# A three-helix minibinder against Gloeobacter Gll0258

The starting design is a 77-residue minibinder aimed at the Gll0258 protein of Gloeobacter. All structures and binding effects here are computational predictions, with no experimental measurements behind them.

Target: MEAPLQTTEPIDRQPDSITLPTLIESYVDTFNRHDLTALGKLFHPQATLVAPINVQVKGREAIVDYVAFKAKGMSIEVENIAVEADTVILGGRVRCPAFRVRAHWHFRIIQGSIARLHLRLVASMQELLPLKDAGYGE

Starting design: DEIDDLVKFAFIFAGEFIDEDNEDEYADQIEDQVVEENEDEYEDMDEEERRRLVRRFRRRFRRRFRRYLRRYRRFFR

Modelled complex:
């Protein structure tokens, strides 16, 4: 029987204290070290990467090539994680000198390998709220 | 700001596929994705507040997306 995956505490904003599944920790580490060989081994040979704006990349070798050219100089800053059965949603930021964006990584894991990874774009919209603290009435 | 960074990120991964014939389709897809992925941030909002927020985001994003596309095409064509 597998250990329960029911961690009820919300993951805080302390990245160095966040516990990640071993596979996801390896993904973040190899991505951030730009160790493309080690990164590639984390993917199923027939894995699919879905990059922003529905760019589909099929196969381990194609995924590594895509990351090598498109994500050069980028790193991942982990903020939170949610684990549901064979799916992991990692929340965080992609950073390089030019920008820092929020993203969600949706991992589907089969037999210890990444079978599908969907990188989705997010943005905080809180700055777009009207000045509700100024007492704008009904 | 965060919207400007989002636009830059989108163009790194997809800019070579975006042109004036499909720019609105790409912008729609990005906007829809962001709105869908932020649903947890709407948890405490009523429906009308949510709609106003989403509409404001889409308007600001679309304006900056188009501005960046004109600059991108000039320098990378």
């Amino acid at each position: 029987m597998e250990a329960p995956l029911q961690t009820t505490e919300p993951i805080d904003r302390q990245p160095d204290s966040i516990t990640l599944p071993t596979l996801i920790e390896s993904y973040v580490d190899t991505f951030n070290r730009h160790d493309l060989t080690a990164l590639g081994k984390l993917f199923h040979p027939q894995a699919t990467l879905v990059a922003p704006i529905n760019v589909q990349v099929k196969g381990r070798e194609a995924i590594v090539d895509y990351v090598a050219f498109k994500a050069k100089g980028m790193s991942i800053e982990v903020e939170n994680i949610a684990v549901e059965a064979d799916t992991v949603i990692l929340g965080g930021r992609v950073r390089c000198p030019a920008f820092r964006v929020r993203a969600h990584w949706h991992f589907r894991i089969i037999q210890g390998s990444i079978a599908r990874l969907h990188l989705r774009l997010v943005a905080s919209m809180q700055e777009l709220l009207p000045l509700k603290d100024a007492g704008y009435g009904e | 700001d965060e919207i400007d960074d989002l636009v830059k990120f989108a163009f790194i991964f997809a800019g070579e596929f975006i042109d004036e014939d499909n720019e609105d389709e790409y912008a729609d897809q990005i906007e829809d994705q962001v709105v869908e992925e932020n649903e947890d941030e709407y948890e405490d909002m009523d429906e009308e507040e949510r709609r106003r927020l989403v509409r404001r985001f889409r308007r600001r994003f679309r304006r900056r997306f188009r501005r960046y596309l004109r600059r991108y095409r000039r320098f990378f064509r």

The binder's helix 1 lays F9 and F13 against a largely nonpolar target surface that includes P52, M74 and F99. Helix 2 runs past target I53 and presents acidic side chains to R120 and R102. Helix 3 rests against target M125, L128 and L129.

Every replacement is in the binder, and each variant is built from and compared with the parent, the best design so far.

## Helices 1 and 3

Problem. What does L53->F do in helix 3?

Solution. It is predicted to be tolerated, with little change, and the parent stays. The ring keeps leucine's contacts with target L128 and L129 but trades M125 for K132. Extra nonpolar bulk seems to fit without adding anything.

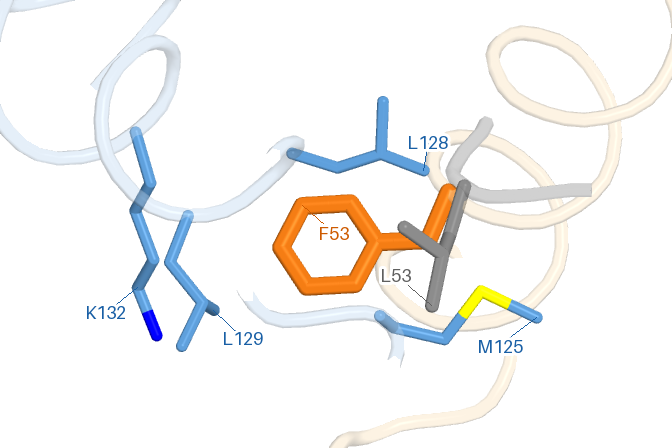
L53->F beside target M125, L128, L129 and K132, with the old side chain gray, the new one orange and target residues blue. The close-ups each come from a single predicted structure, whose polar contacts are dashed; only those that persist from model to model count as bonds in the text.

Problem. How do D5->L and E16->W fare together in helix 1?

Solution. They are expected to reduce affinity and are dropped. In the parent, D5 touches target F99 and hydrogen-bonds to the R100 backbone, while E16 forms a salt bridge with K70. Neither nonpolar replacement could make those side-chain bonds, but the variant cannot be placed reliably, so the cause is uncertain.

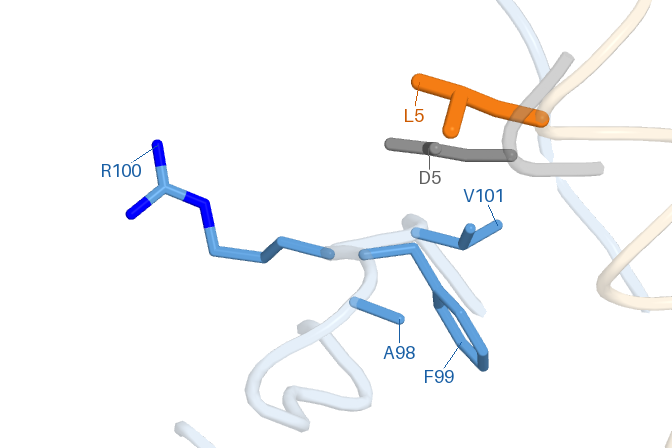
D5->L near target A98, F99, R100 and V101.

Problem. What follows from F13->L with E16->D, also in helix 1?

Solution. The variant is expected to be a much stronger binder and becomes the parent. F13 lay against target P52, Y66, K70 and M74. Leucine keeps P52, reaches L119 and hydrogen-bonds to Y66 through its own backbone. The shorter D16 preserves the K70 salt bridge, and binder I30 gains target L121. Smaller side chains may let the helix settle better, though neither replacement can be credited alone.

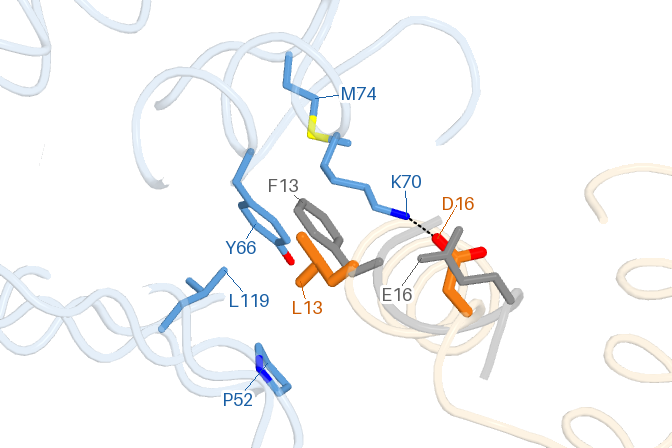
F13->L and E16->D with target P52, Y66, K70, M74 and L119.

## Helix 2 and the amino terminus

Problem. How does E41->L affect helix 2?

Solution. It is predicted to be damaging, so E41 stays. Leucine touches target Q126 but cannot reproduce glutamate's salt bridge with R102, and the bridge from binder E36 to target R120 also goes. The lost charge pairing probably outweighs the new contact.

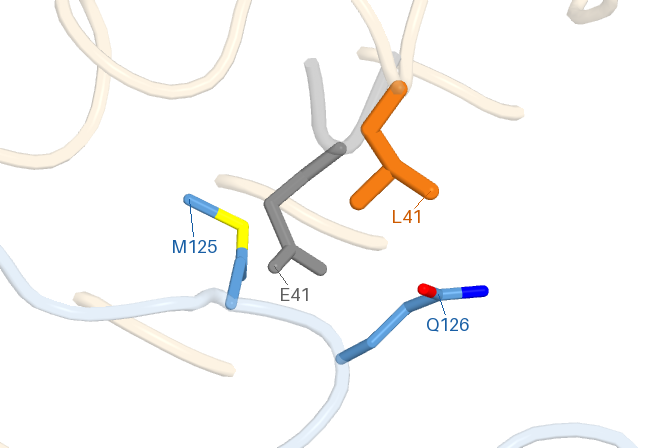
E41->L near target M125 and Q126, with the old binder superposed on the new pose.

Problem. What happens with Q33->L and E36->I in the same helix?

Solution. Predicted affinity is about unchanged, and the parent is retained. Position 33 moves from target R120 to P52 and I53, still bonding to the L121 backbone. I36 gives up the R120 salt bridge and only grazes A123, M125 and L128. The binder shifts as a whole, and its gains and losses may simply cancel.

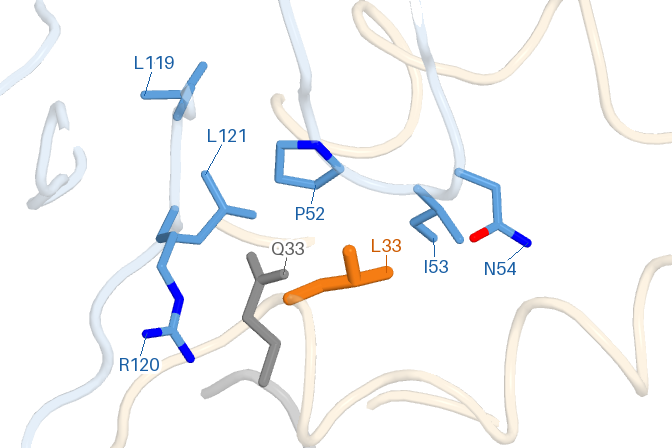
Q33->L among target P52, I53, N54, L119, R120 and L121.

Problem. What is the effect of E2->D and D5->N at the start of helix 1?

Solution. The pair is expected to enhance affinity, and both are carried forward. E2 only brushes target S124 and E127 in the parent, whereas D2 sits against S124. N5 keeps F99 and adds V101, although the R100 backbone bond is absent in this model. A neutral amide may suit these nonpolar neighbours better than a charge, but the two effects cannot be separated.

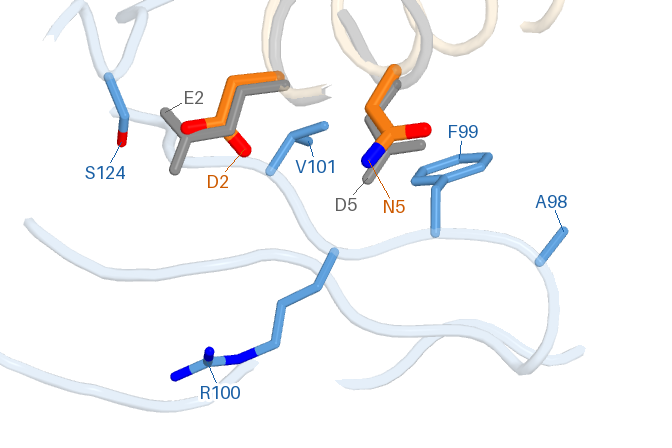
D5->N and E2->D with target A98, F99, R100, V101 and S124.

## Helix 2 along the target's strands

Problem. What does E37->Q do in helix 2?

Solution. Expected affinity falls sharply, and the replacement is rejected. E37 hydrogen-bonds to target H104 and H106 and forms a salt bridge with R120. Glutamine bonds instead to the backbone of L121 and A123. Since the two side chains are nearly the same size, the negative charge is probably what this site needs.

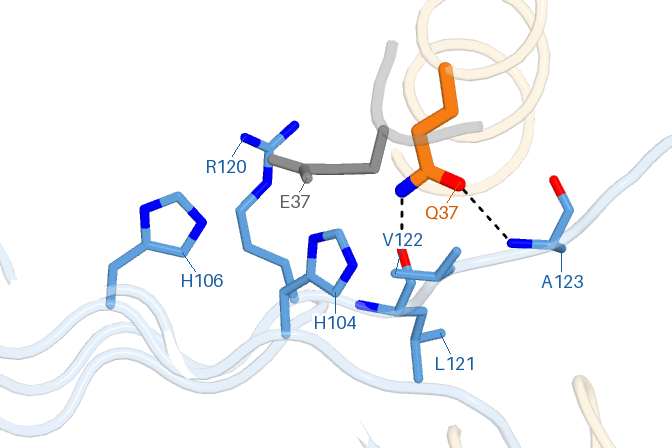
E37->Q with target H104, H106, R120, L121, V122 and A123.

Problem. What if E37->Q is combined with E41->L?

Solution. This variant is expected to be a weaker binder and is set aside. Q37 again turns to the target backbone. L41 touches target M125 and Q126, losing the R102 salt bridge and its hydrogen bond to the M125 backbone. The contacts do not explain why the setback is milder than with E37->Q alone.

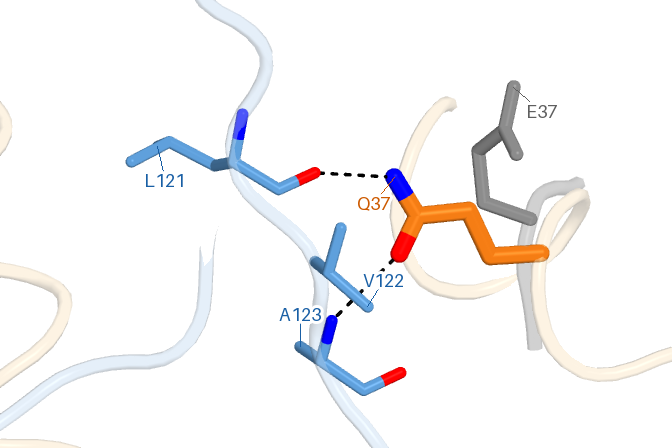
E37->Q near target L121, V122 and A123, with the old binder superposed on the new pose.

Problem. How do D1->H, at the amino terminus, and E41->D fare?

Solution. Together they are predicted to be very damaging, and neither is kept. H1 removes a potential repulsion with target E127 but finds no lasting partner. D41 loses its hold on target R102 and M125, and binder D40 also parts from R102. Aspartate may be too short despite its charge, though H1 could share the blame.

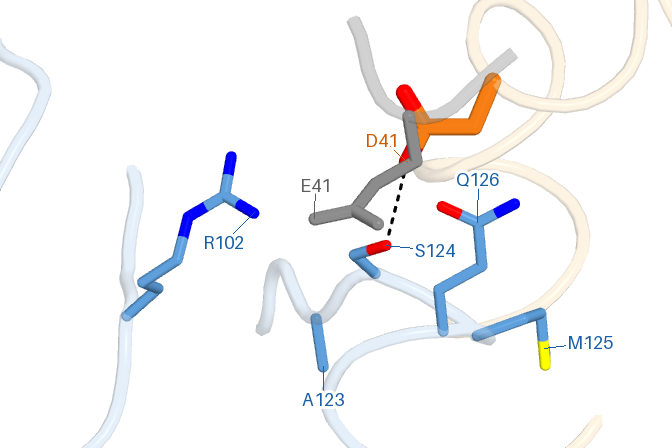
E41->D near target R102, A123, S124, M125 and Q126.

Problem. What does Q29->M change, earlier in helix 2?

Solution. It is predicted to be advantageous and gives the new parent. Both side chains lie against target I53, but nonpolar methionine is plausibly the better partner for isoleucine. Helix 1 also adjusts: N5 bonds to the target's R100 backbone, L6 reaches V101 and I12 meets K70.

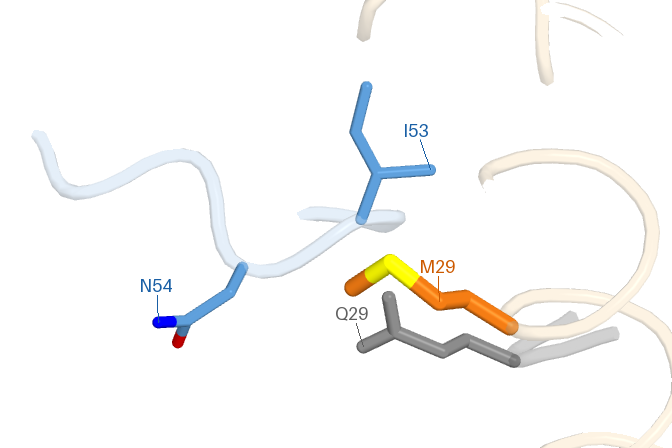
Q29->M beside target I53 and N54.

Problem. What comes of pairing E37->Q with L53->F?

Solution. The pair is expected to reduce affinity greatly, so the parent stands. The modelled placement is too uncertain to assign new contacts. Earlier, L53->F alone made little difference and E37->Q alone was costly, which suggests that losing the grip on target H104, H106 and R120 is responsible.

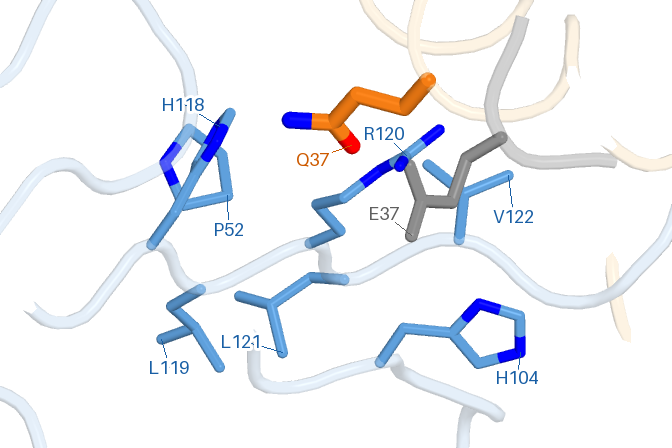
E37->Q near target P52, H104, H118, L119, R120, L121 and V122.

Problem. How does helix 2 respond to V34->I with E41->L?

Solution. A much weaker binder is expected, and it is discarded. The larger I34 keeps target A123 but exchanges L121 for M125, while L41 again forfeits the R102 salt bridge. The drop exceeds that for E41->L alone, so I34 may add a cost, although the parents differ.

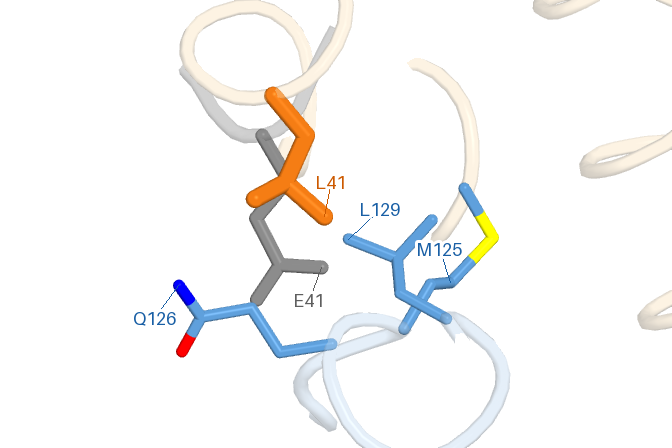
E41->L near target M125, Q126 and L129, with the old binder superposed on the new pose.

## The nonpolar faces of the helices

Problem. What do L6->F in helix 1 and V34->I in helix 2 do together?

Solution. They are predicted to be highly damaging and are not adopted. F6 keeps target L121 but leaves V101 for V122 and A123. I34 loses L121 and only skims A123 and M125. Binder F9 also loses target L119, suggesting that added bulk around L121 unseats helix 1.

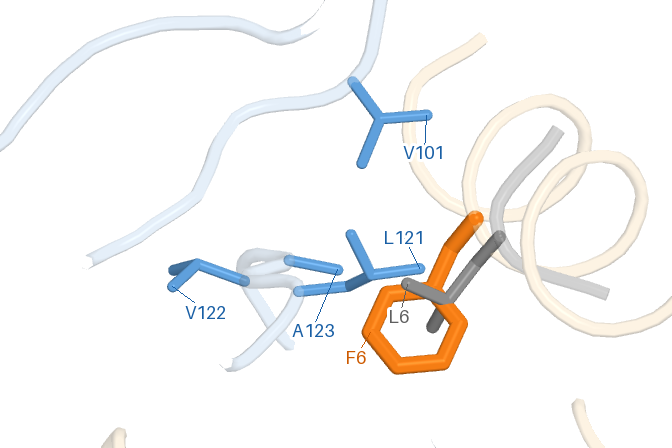
L6->F with target V101, L121, V122 and A123.

Problem. What about L6->F with I12->A, both in helix 1?

Solution. Affinity is expected to drop steeply, leaving the parent in place. F6 again leaves target V101, now touching L121, A123 and L128. Alanine retains F99 but loses isoleucine's contacts with K70 and M74. Crowding at one position and a gap at the other could both contribute.

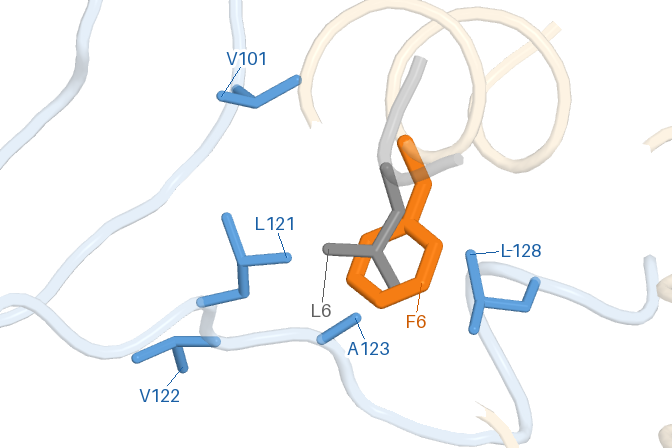
L6->F with target V101, L121, V122, A123 and L128.

Problem. What is the effect of F17->K at the end of helix 1?

Solution. It is expected to reduce affinity severely, so F17 remains. Lysine still touches target V55, but a flexible, charged chain probably covers valine less well than an aromatic ring does. Helix 1 also loses contacts with target V101, K70 and L119.

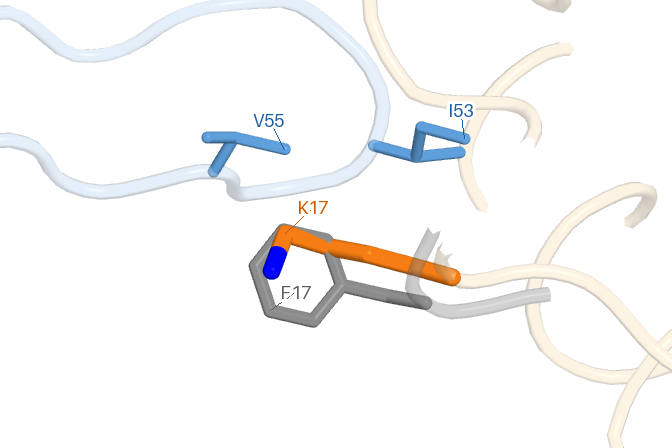
F17->K beside target I53 and V55.

Problem. How do D16->A in helix 1 and F57->V in helix 3 fare?

Solution. The variant is expected to be a far weaker binder and is not retained. Alanine cannot form the salt bridge with target K70, and valine offers less surface than the ring that covered A123, M125 and L128. Without a dependable model of the complex, either explanation is tentative.

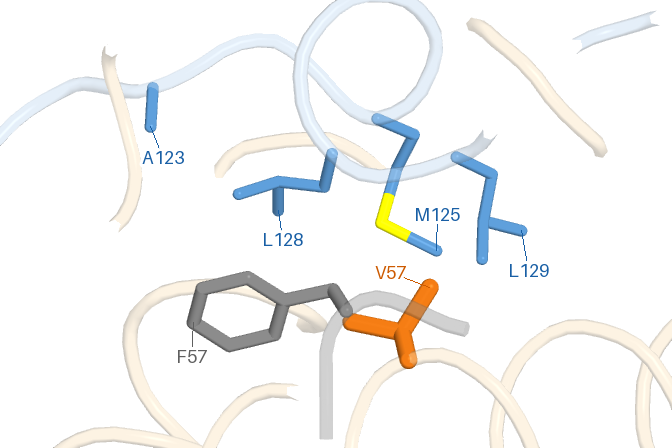
F57->V near target A123, M125, L128 and L129.

## The whole interface

The best design carries E2->D, D5->N, F13->L, E16->D and Q29->M. It is expected to be a much stronger binder than the start, and its interface is predicted with confidence.

Final design: DDIDNLVKFAFILAGDFIDEDNEDEYADMIEDQVVEENEDEYEDMDEEERRRLVRRFRRRFRRRFRRYLRRYRRFFR

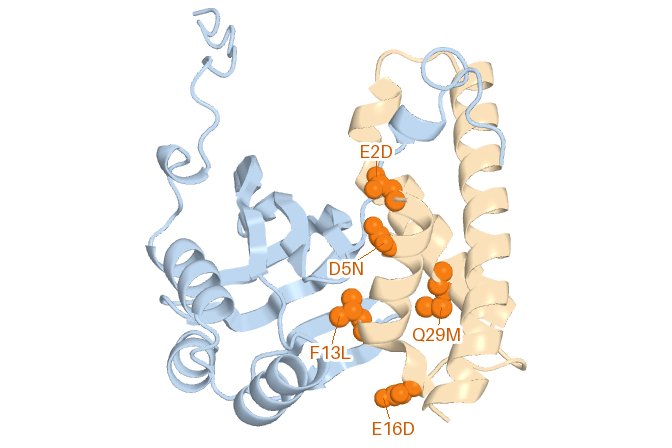
The final complex, with the target pale blue, the binder pale orange and side chains that differ from the start as orange spheres.

The predictions favor a closely fitted nonpolar face on binder helix 1. L6, F9, I12 and L13 cover the target surface that includes M74, F99, V101, L119 and L121, although F9 is never varied. Nonpolar side chains are also favored beside the target's strand residues, with F17 at V55 and M29 at I53. Binder F57 and L53 cover target M125 and L128, and position 53 accepts leucine or phenylalanine.

Around these patches, the predictions favor acidic partners for the target's basic residues. The clearest cases are binder E37 against R120, H104 and H106, and binder E41 against R102. D16 pairs with target K70, and the small polar D2 and N5 are favored as a pair. Positions 33 and 36 appear more permissive.

The predictions argue against neutralizing E37 or E41 and against putting lysine at 17. More tentatively, since these replacements come only in combinations, they argue against enlarging L6 or V34, shrinking I12, E41 or F57, and removing the charge at 16.